The target was the bacterial HTH-type transcriptional repressor AseR.

Target sequence: MKELSSIFKALSDETRLRIVKLLENGELCVCHIVAAVDMSQSRISFHLKILKDAGLVKDRREGRWMRYRLNESDLFKRLLFLSIAERVKNEEMAGDRERLEAFIASRPQEFAGLAAACCSRVRRKTVPGFMFQVSTVRLK

Starting minibinder sequence: GLDDLSDEELRSLARRIKRDVEREGVSLDELYRVAREYMEAAREGEGAAFYSAIAAVILSVLIDLRRERRRRRRQ

Modelled complex:
């Protein structure tokens, strides 16, 4: 009961909806989210903490960097994220995606390899088999 | 915000839910249980319209899938 109210409150913010939409295709490093949304890192970290505390995202450490993904651990959340993806259109995200692509493109190939290990790599679910592998529900 | 999904958004959501449920082998019992979770969320106050709309879409998918299972058994 309180958990469900917490989830709706966490999603009652346009920035947090944009973050959720950005993560729909896979895991992102915090710096990718900062670049895409075009806000300070402290403001993005604040929003990510709200999403994490509501159980909507998971983080993991990769070296010295933090990466974030949607928490798709149960069917309720998976259907919730599908609903958000329908409400937040890709056209509404065009600016965010352009900034993300520009951020990634601004790095030299060899230096981008180091940054991609930390901040510039984007793990996407657009590869066919990966969408099914992200569906960990089948492994229960 | 998240209020008021349009009719087209609801229809698109139904198609995506049905596709993903069939692809991943989600049982009809699981689908019904999650629809009830959304109905209960709607009763808790905030987000009632949003959760109710999602519950209705899930139930419509459930009805479609049950009709399809009966047709397959007759073939």
């Amino acid at each position: 009961m309180k958990e469900l109210s917490s989830i709706f409150k966490a999603l009652s913010d346009e920035t947090r909806l944009r973050i959720v939409k950005l993560l729909e295709n896979g895991e992102l490093c915090v710096c990718h989210i900062v670049a895409a949304v075009d806000m300070s890192q402290s403001r993005i970290s604040f929003h990510l903490k709200i999403l994490k505390d509501a159980g909507l995202v998971k983080d993991r450490r990769e070296g010295r960097w933090m990466r974030y993904r949607l928490n798709e651990s149960d069917l309720f959340k998976r259907l919730l994220f599908l609903s958000i993806a329908e409400r937040v259109k890709n056209e509404e995200m065009a600016g965010d995606r352009e900034r993300l692509e520009a951020f990634i493109a601004s790095r030299p190939q060899e230096f981008a390899g180091l940054a991609a290990a930390c901040c510039s790599r984007v793990r996407r679910k657009t590869v066919p088999g990966f969408m099914f592998q992200v569906s960990t529900v089948r492994l229960k | 915000g998240l209020d008021d999904l349009s009719d087209e958004e609801l229809r698109s959501l139904a198609r995506r839910i049905k596709r993903d449920v069939e692809r991943e082998g989600v049982s009809l019992d699981e689908l019904y249980r999650v629809a009830r979770e959304y109905m209960e969320a709607a009763r808790e106050g905030e987000g009632a319209a949003f959760y109710s709309a999602i519950a209705a879409v899930i139930l419509s998918v459930l009805i479609d899938l049950r009709r399809e299972r009966r047709r397959r058994r007759r073939q």

All structures and binding outcomes described here were computed, and none was measured experimentally.

In the first step, the E9->D/S12->R/E24->W/Y38->K variant was predicted to lose much of its affinity. In the starting binder, E9 lay against target R87 and K89, S12 hydrogen-bonded to target E86, E24 formed a salt bridge with target R78, and Y38 hydrogen-bonded to the backbone of target F76 and L80. The variant had no reliable pose. Placing lysine beside hydrophobic residues may have been costly, but no single mutation could be blamed.

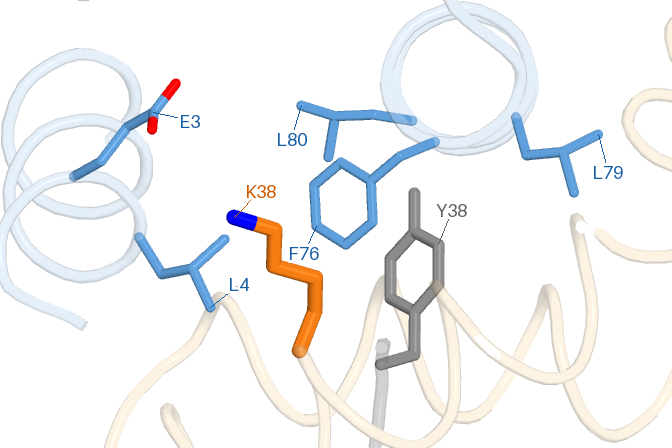
Y38->K overlaid on the parent pose, with the old side chain in gray, the new one in orange and target residues including F76, L79 and L80 in blue. These views use one predicted model apiece and draw its polar contacts as dashes; the discussion ignores those that don't recur across predictions.

Carrying R23->N, the binder was expected to attach about as firmly as the parent sequence, which was retained. Neither residue at this first-helix position touched the target consistently, so the arginine's charge appeared dispensable.

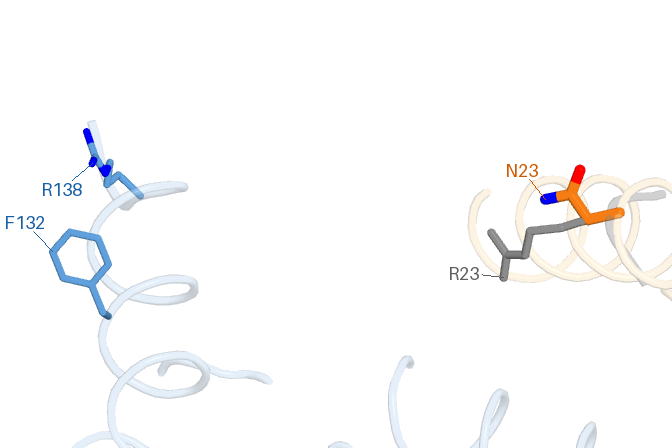
R23->N, shown with target F132 and R138.

Computationally, the binder carrying Y38->F bound comparably to the parent sequence. Removing the hydroxyl from this second-helix residue exchanged its backbone hydrogen bonds for packing against target F76, L79 and L80. Elsewhere, the salt bridge to target R78 passed from binder E24 to D20, and binder F50 and Y51 lost contacts near the target's N-terminus. Gains and losses may have cancelled, and the mutation was not adopted at this step.

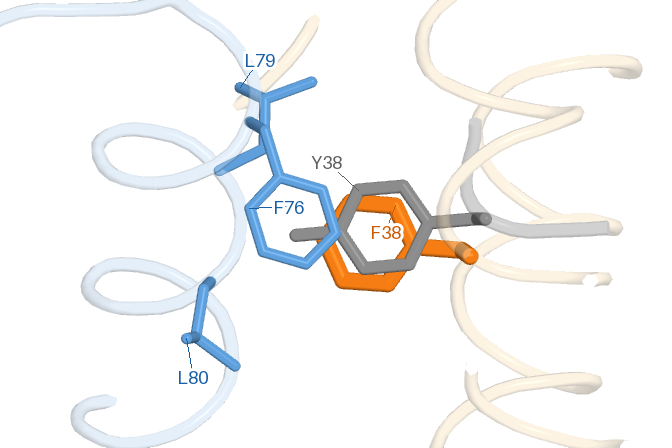
Y38->F, shown with target F76, L79 and L80.

The D20->E/E24->K/V34->I/Y51->M variant suffered a large predicted loss of affinity and could not be placed with confidence. Binder D20 had only grazed target L82, while V34 rested on target L75 and Y51 on target F8. Reversing the charge at position 24, opposite target R78, and removing the ring at position 51 were both plausible but unseparated causes.

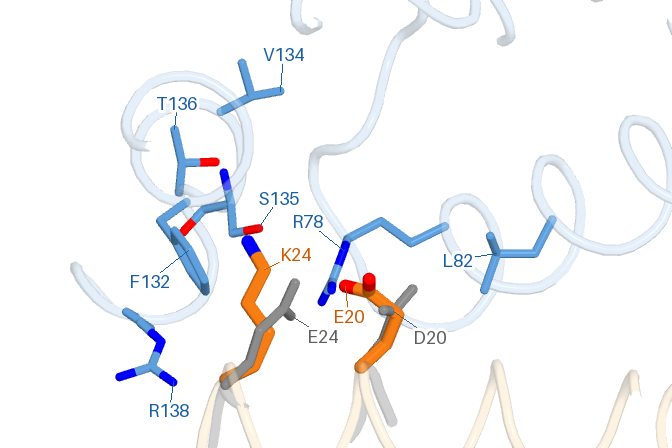
E24->K and D20->E overlaid on the parent pose, with target residues including R78 and L82.

Carrying E9->A/Y38->H/A41->N/E46->S, the binder was predicted to attach far less firmly, again without a dependable pose. Binder A41 had packed against target L4, and E46, in the loop after the second helix, against target F8 and K9. Histidine at 38 and asparagine at 41 brought polar groups to a largely hydrophobic surface, which may have contributed.

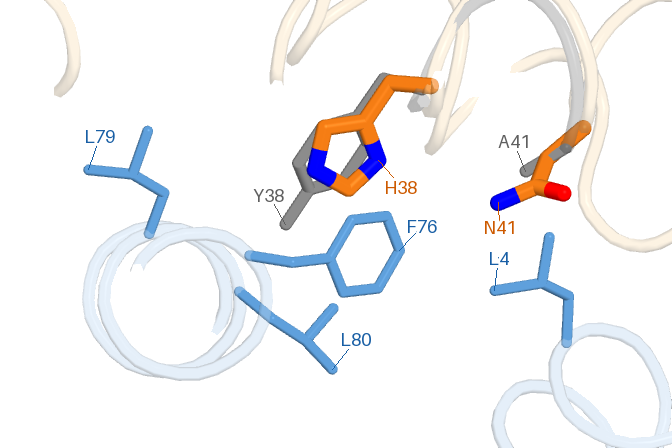
Y38->H and A41->N overlaid on the parent pose, with target L4, F76, L79 and L80.

Computationally, the binder carrying L2->I/E9->D/Y38->M/E46->M bound very unfavorably compared with the parent sequence, and its placement was uncertain. L2, in the binder's N-terminal loop, had nestled against target F8, L11 and L17, a fit that isoleucine's different branching might have disturbed. As in the lysine and histidine variants, position 38 lost its six-membered ring, but all of these variants also changed binder E9, leaving the cause open.

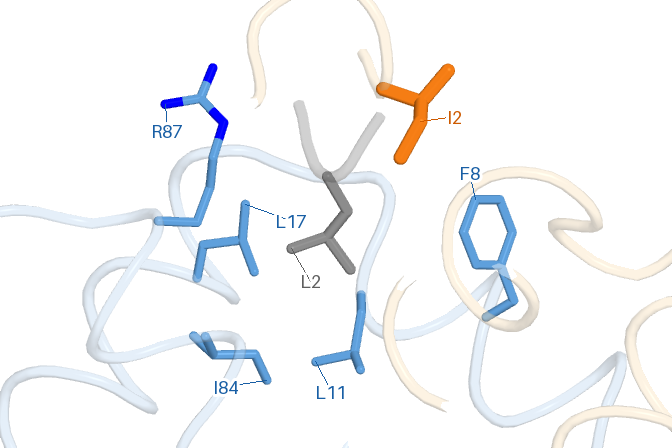
L2->I overlaid on the parent pose, with target F8, L11, L17, I84 and R87.

The I17->F variant lost predicted affinity. I17, in the binder's first helix, had packed against target L79, whereas phenylalanine found no lasting contact. The pose shifted, separating binder L13 from target E86, binder E44 from target M1 and binder I54 from target S83. The ring was probably too bulky for the space that isoleucine filled.

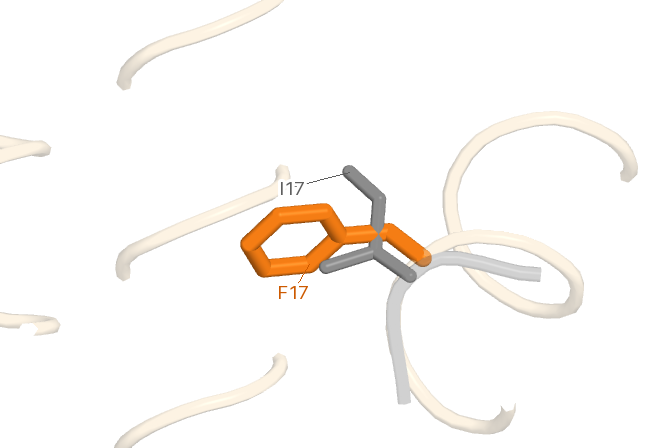
I17->F, with the parent binder overlaid on the variant's pose and no target residue near enough to be drawn.

Carrying D20->E/E24->T/E37->Q/E44->M, the binder was expected to attach more firmly, and this variant became the parent sequence. Binder E20, one methylene longer than aspartate, formed a salt bridge with target R78 and packed against target L82, while T24 gave up its predecessor's bridge. Binder Q37 and M44 kept the existing contacts with target F76 and M1, respectively, now without a negative charge. Both the relocated bridge and these neutral side chains could have helped, although none was tested alone. D20->E had also appeared in the E24->K variant, so it did not guarantee a predicted gain.

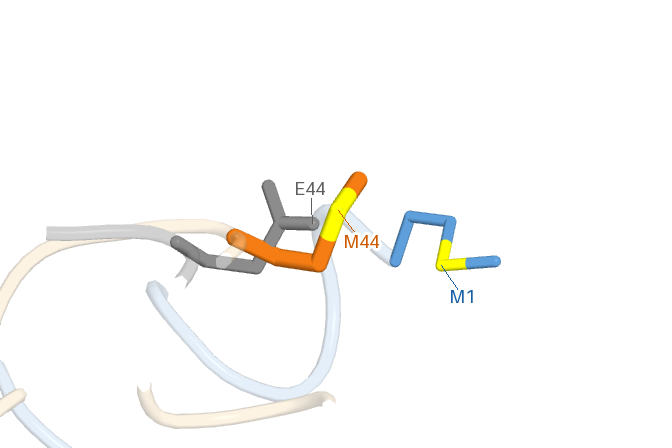
E44->M, shown with target M1.

Computationally, the binder carrying G1->S bound on a par with the new parent sequence and was not kept. The terminal residue hydrogen-bonded to target R87 through its backbone in both cases, an interaction that needed no particular side chain.

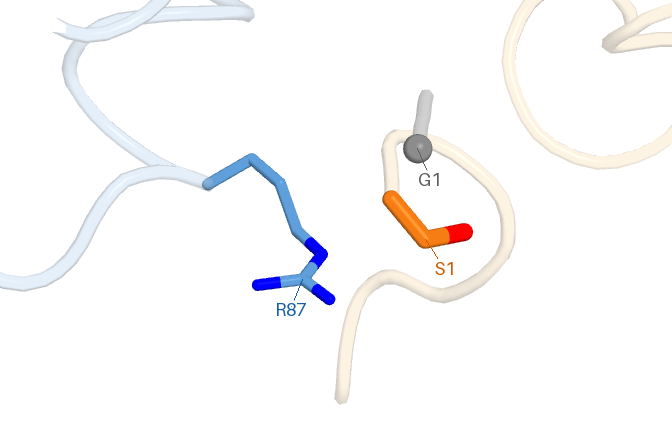
G1->S, shown with target R87.

The L13->V variant roughly kept its predicted affinity, leaving the parent sequence unchanged. Leucine at this first-helix position had packed against target L82 and S83, and valine met S83 and E86 instead. Binder R16 moved against target L82, perhaps compensating for the shorter side chain.

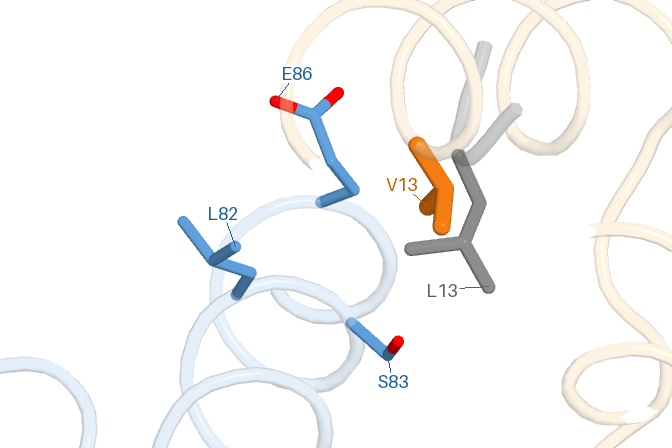
L13->V, shown with target L82, S83 and E86.

Carrying A41->G/E46->V/G47->D/S60->A, the binder was predicted to attach much less firmly, and no trustworthy pose emerged. Binder A41 had contacted target L4, E46 and G47 only brushed the region around target F8, and S60 had no persistent contact. Adding a glycine to a helix and removing one from a loop might have strained the binder's own fold, though these effects were not isolated.

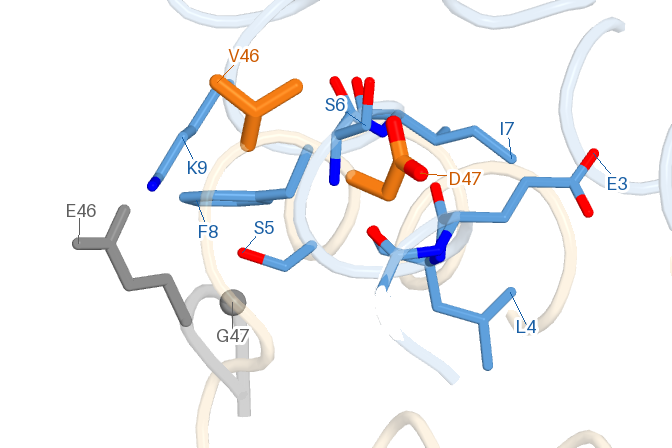
E46->V and G47->D overlaid on the parent pose, with target residues K2 to K9.

Computationally, the binder carrying R16->Y bound far less favorably than the parent sequence. Arginine in the first helix had formed a salt bridge with target E86, whereas tyrosine lay against target L79 and L82. Binder E9, S12 and L13 also lost contacts with target K89, E86 and S83, respectively. The new hydrophobic packing apparently could not replace a charge pair that helped to position this helix.

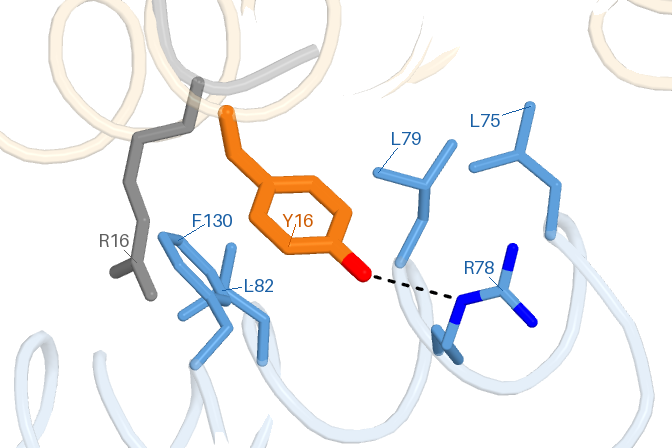
R16->Y, with the parent binder overlaid on the variant's pose and target residues including L79 and L82.

The Y38->F variant, now built on the sequence containing E20, T24, Q37 and M44, gained predicted affinity and became the parent sequence. Phenylalanine again gave up the backbone hydrogen bonds, this time keeping tyrosine's packing against target F76 and L80 and adding L79. A nonpolar ring seemed well suited to this patch, but its earlier neutral result showed that the benefit depended on the surrounding sequence. The contacts did not clearly explain that dependence.

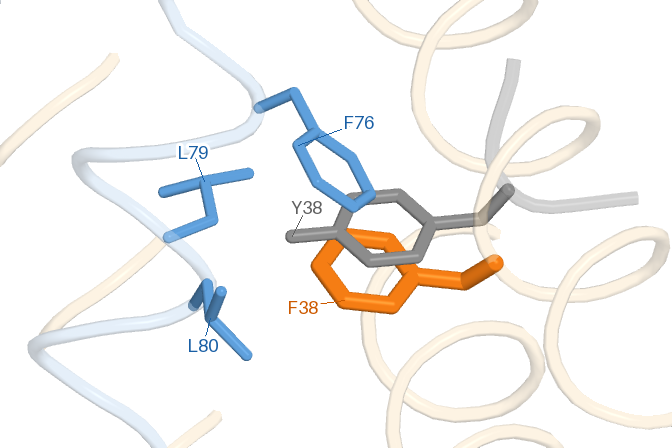
Y38->F, shown with target F76, L79 and L80.

Carrying A41->L, the binder was expected to attach more firmly, and this mutation was also carried forward. In the current parent, alanine reached only target F8, while leucine spanned target L4, F8 and F76. Binder Q37 also gained contact with target L4, and binder E20 with target L79. Leucine probably filled a hydrophobic gap between the target's helices, which neither the glycine nor the polar asparagine tried earlier would have suited.

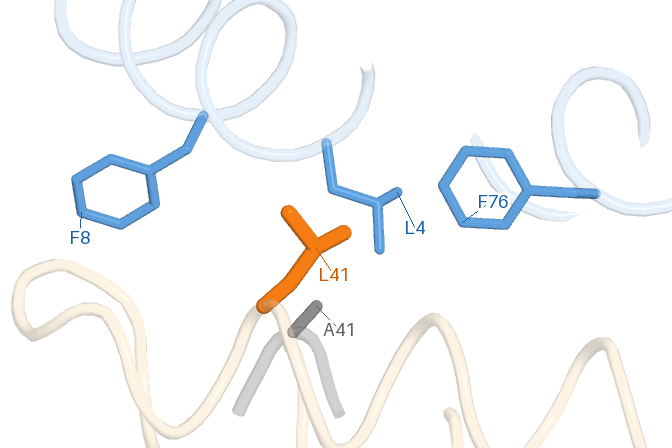
A41->L, shown with target L4, F8 and F76.

Computationally, the binder carrying R16->K bound about as well as the parent sequence, which remained in place. Lysine preserved the salt bridge with target E86, although binder E9 lost its packing against target K89. Together with the tyrosine result, this suggested that position 16 needed a positive charge rather than arginine specifically.

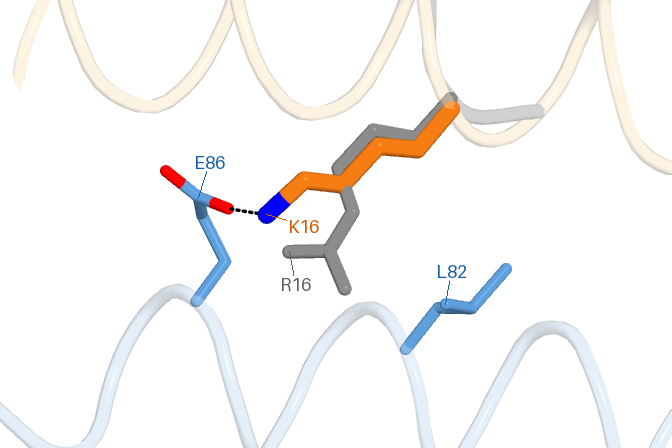
R16->K, shown with target L82 and E86.

The Y51->K variant was predicted to lose affinity sharply. At this third-helix position lysine still touched target F8, as tyrosine had, but binder E20 and F38 lost contact with target L79, and binder G1 lost a backbone hydrogen bond to target E14. A flexible, charged chain was probably a poor substitute for a ring against F8. The earlier variant containing Y51->M was consistent with a need for an aromatic residue, though its other mutations obscured the comparison.

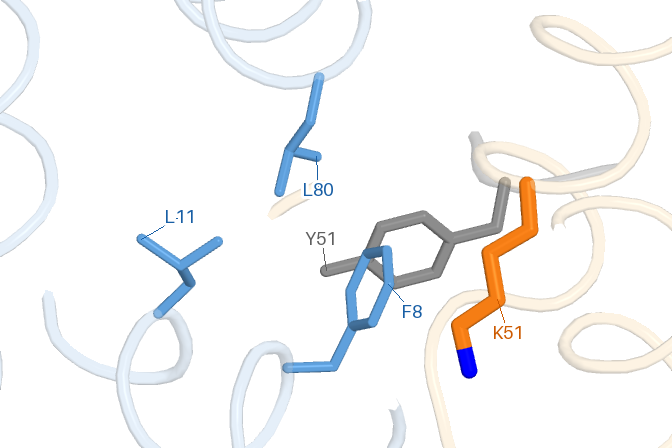
Y51->K, shown with target F8, L11 and L80.

Carrying D4->N, the binder was expected to attach with similar firmness, and the mutation was not adopted. Both residues in this N-terminal loop only skirted target R87, so the negative charge seemed to contribute little.

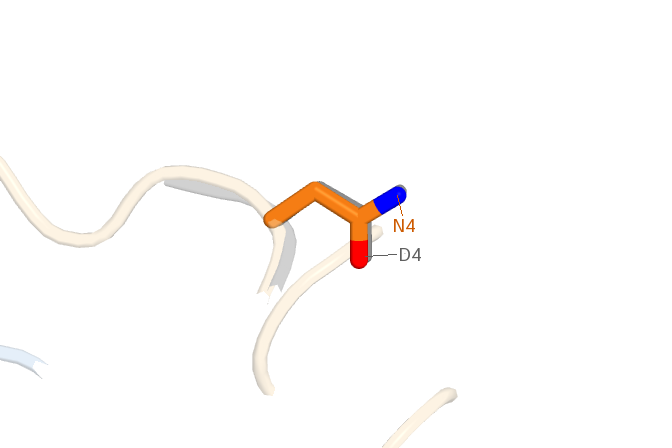
D4->N, with no target residue near enough to be drawn.

The best design carried D20->E/E24->T/E37->Q/Y38->F/A41->L/E44->M. It was predicted to bind far better than the starting sequence, with a confidently modelled interface.

Final sequence: GLDDLSDEELRSLARRIKREVERTGVSLDELYRVARQFMELARMGEGAAFYSAIAAVILSVLIDLRRERRRRRRQ

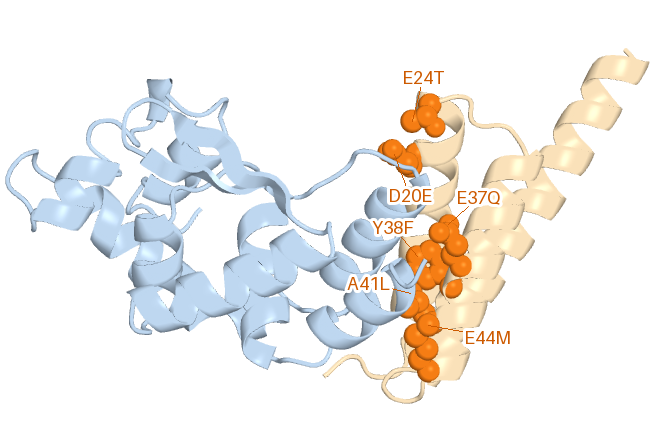
The final complex, with the target in pale blue, the binder in pale orange and the side chains that differ from the start as orange spheres.

Overall, the predictions favored hydrophobic coverage of target L4, F8, F76, L79 and L80. On the binder, this meant phenylalanine at 38 (in the later background), leucine rather than alanine at 41, and an aromatic residue at 51. Isoleucine suited position 17 against target L79, while position 13 accepted leucine or valine. Binder V26, V34, F50, I54 and I58 completed the modelled packing, but none was varied alone.

Beside this surface, the predictions favored complementary charges: arginine or lysine at binder position 16 for target E86, and an acidic partner for target R78. The latter was supplied by binder E20, whose benefit could not be separated from that of T24, Q37 and M44. Binder positions 1, 4 and 23 tolerated the substitutions tried. The predictions argued against a bulky ring at 17, loss of the positive charge at 16 and lysine at 51. Less certainly, since the evidence came from combined mutations, they also disfavored lysine, histidine or methionine at 38 and asparagine or glycine at 41.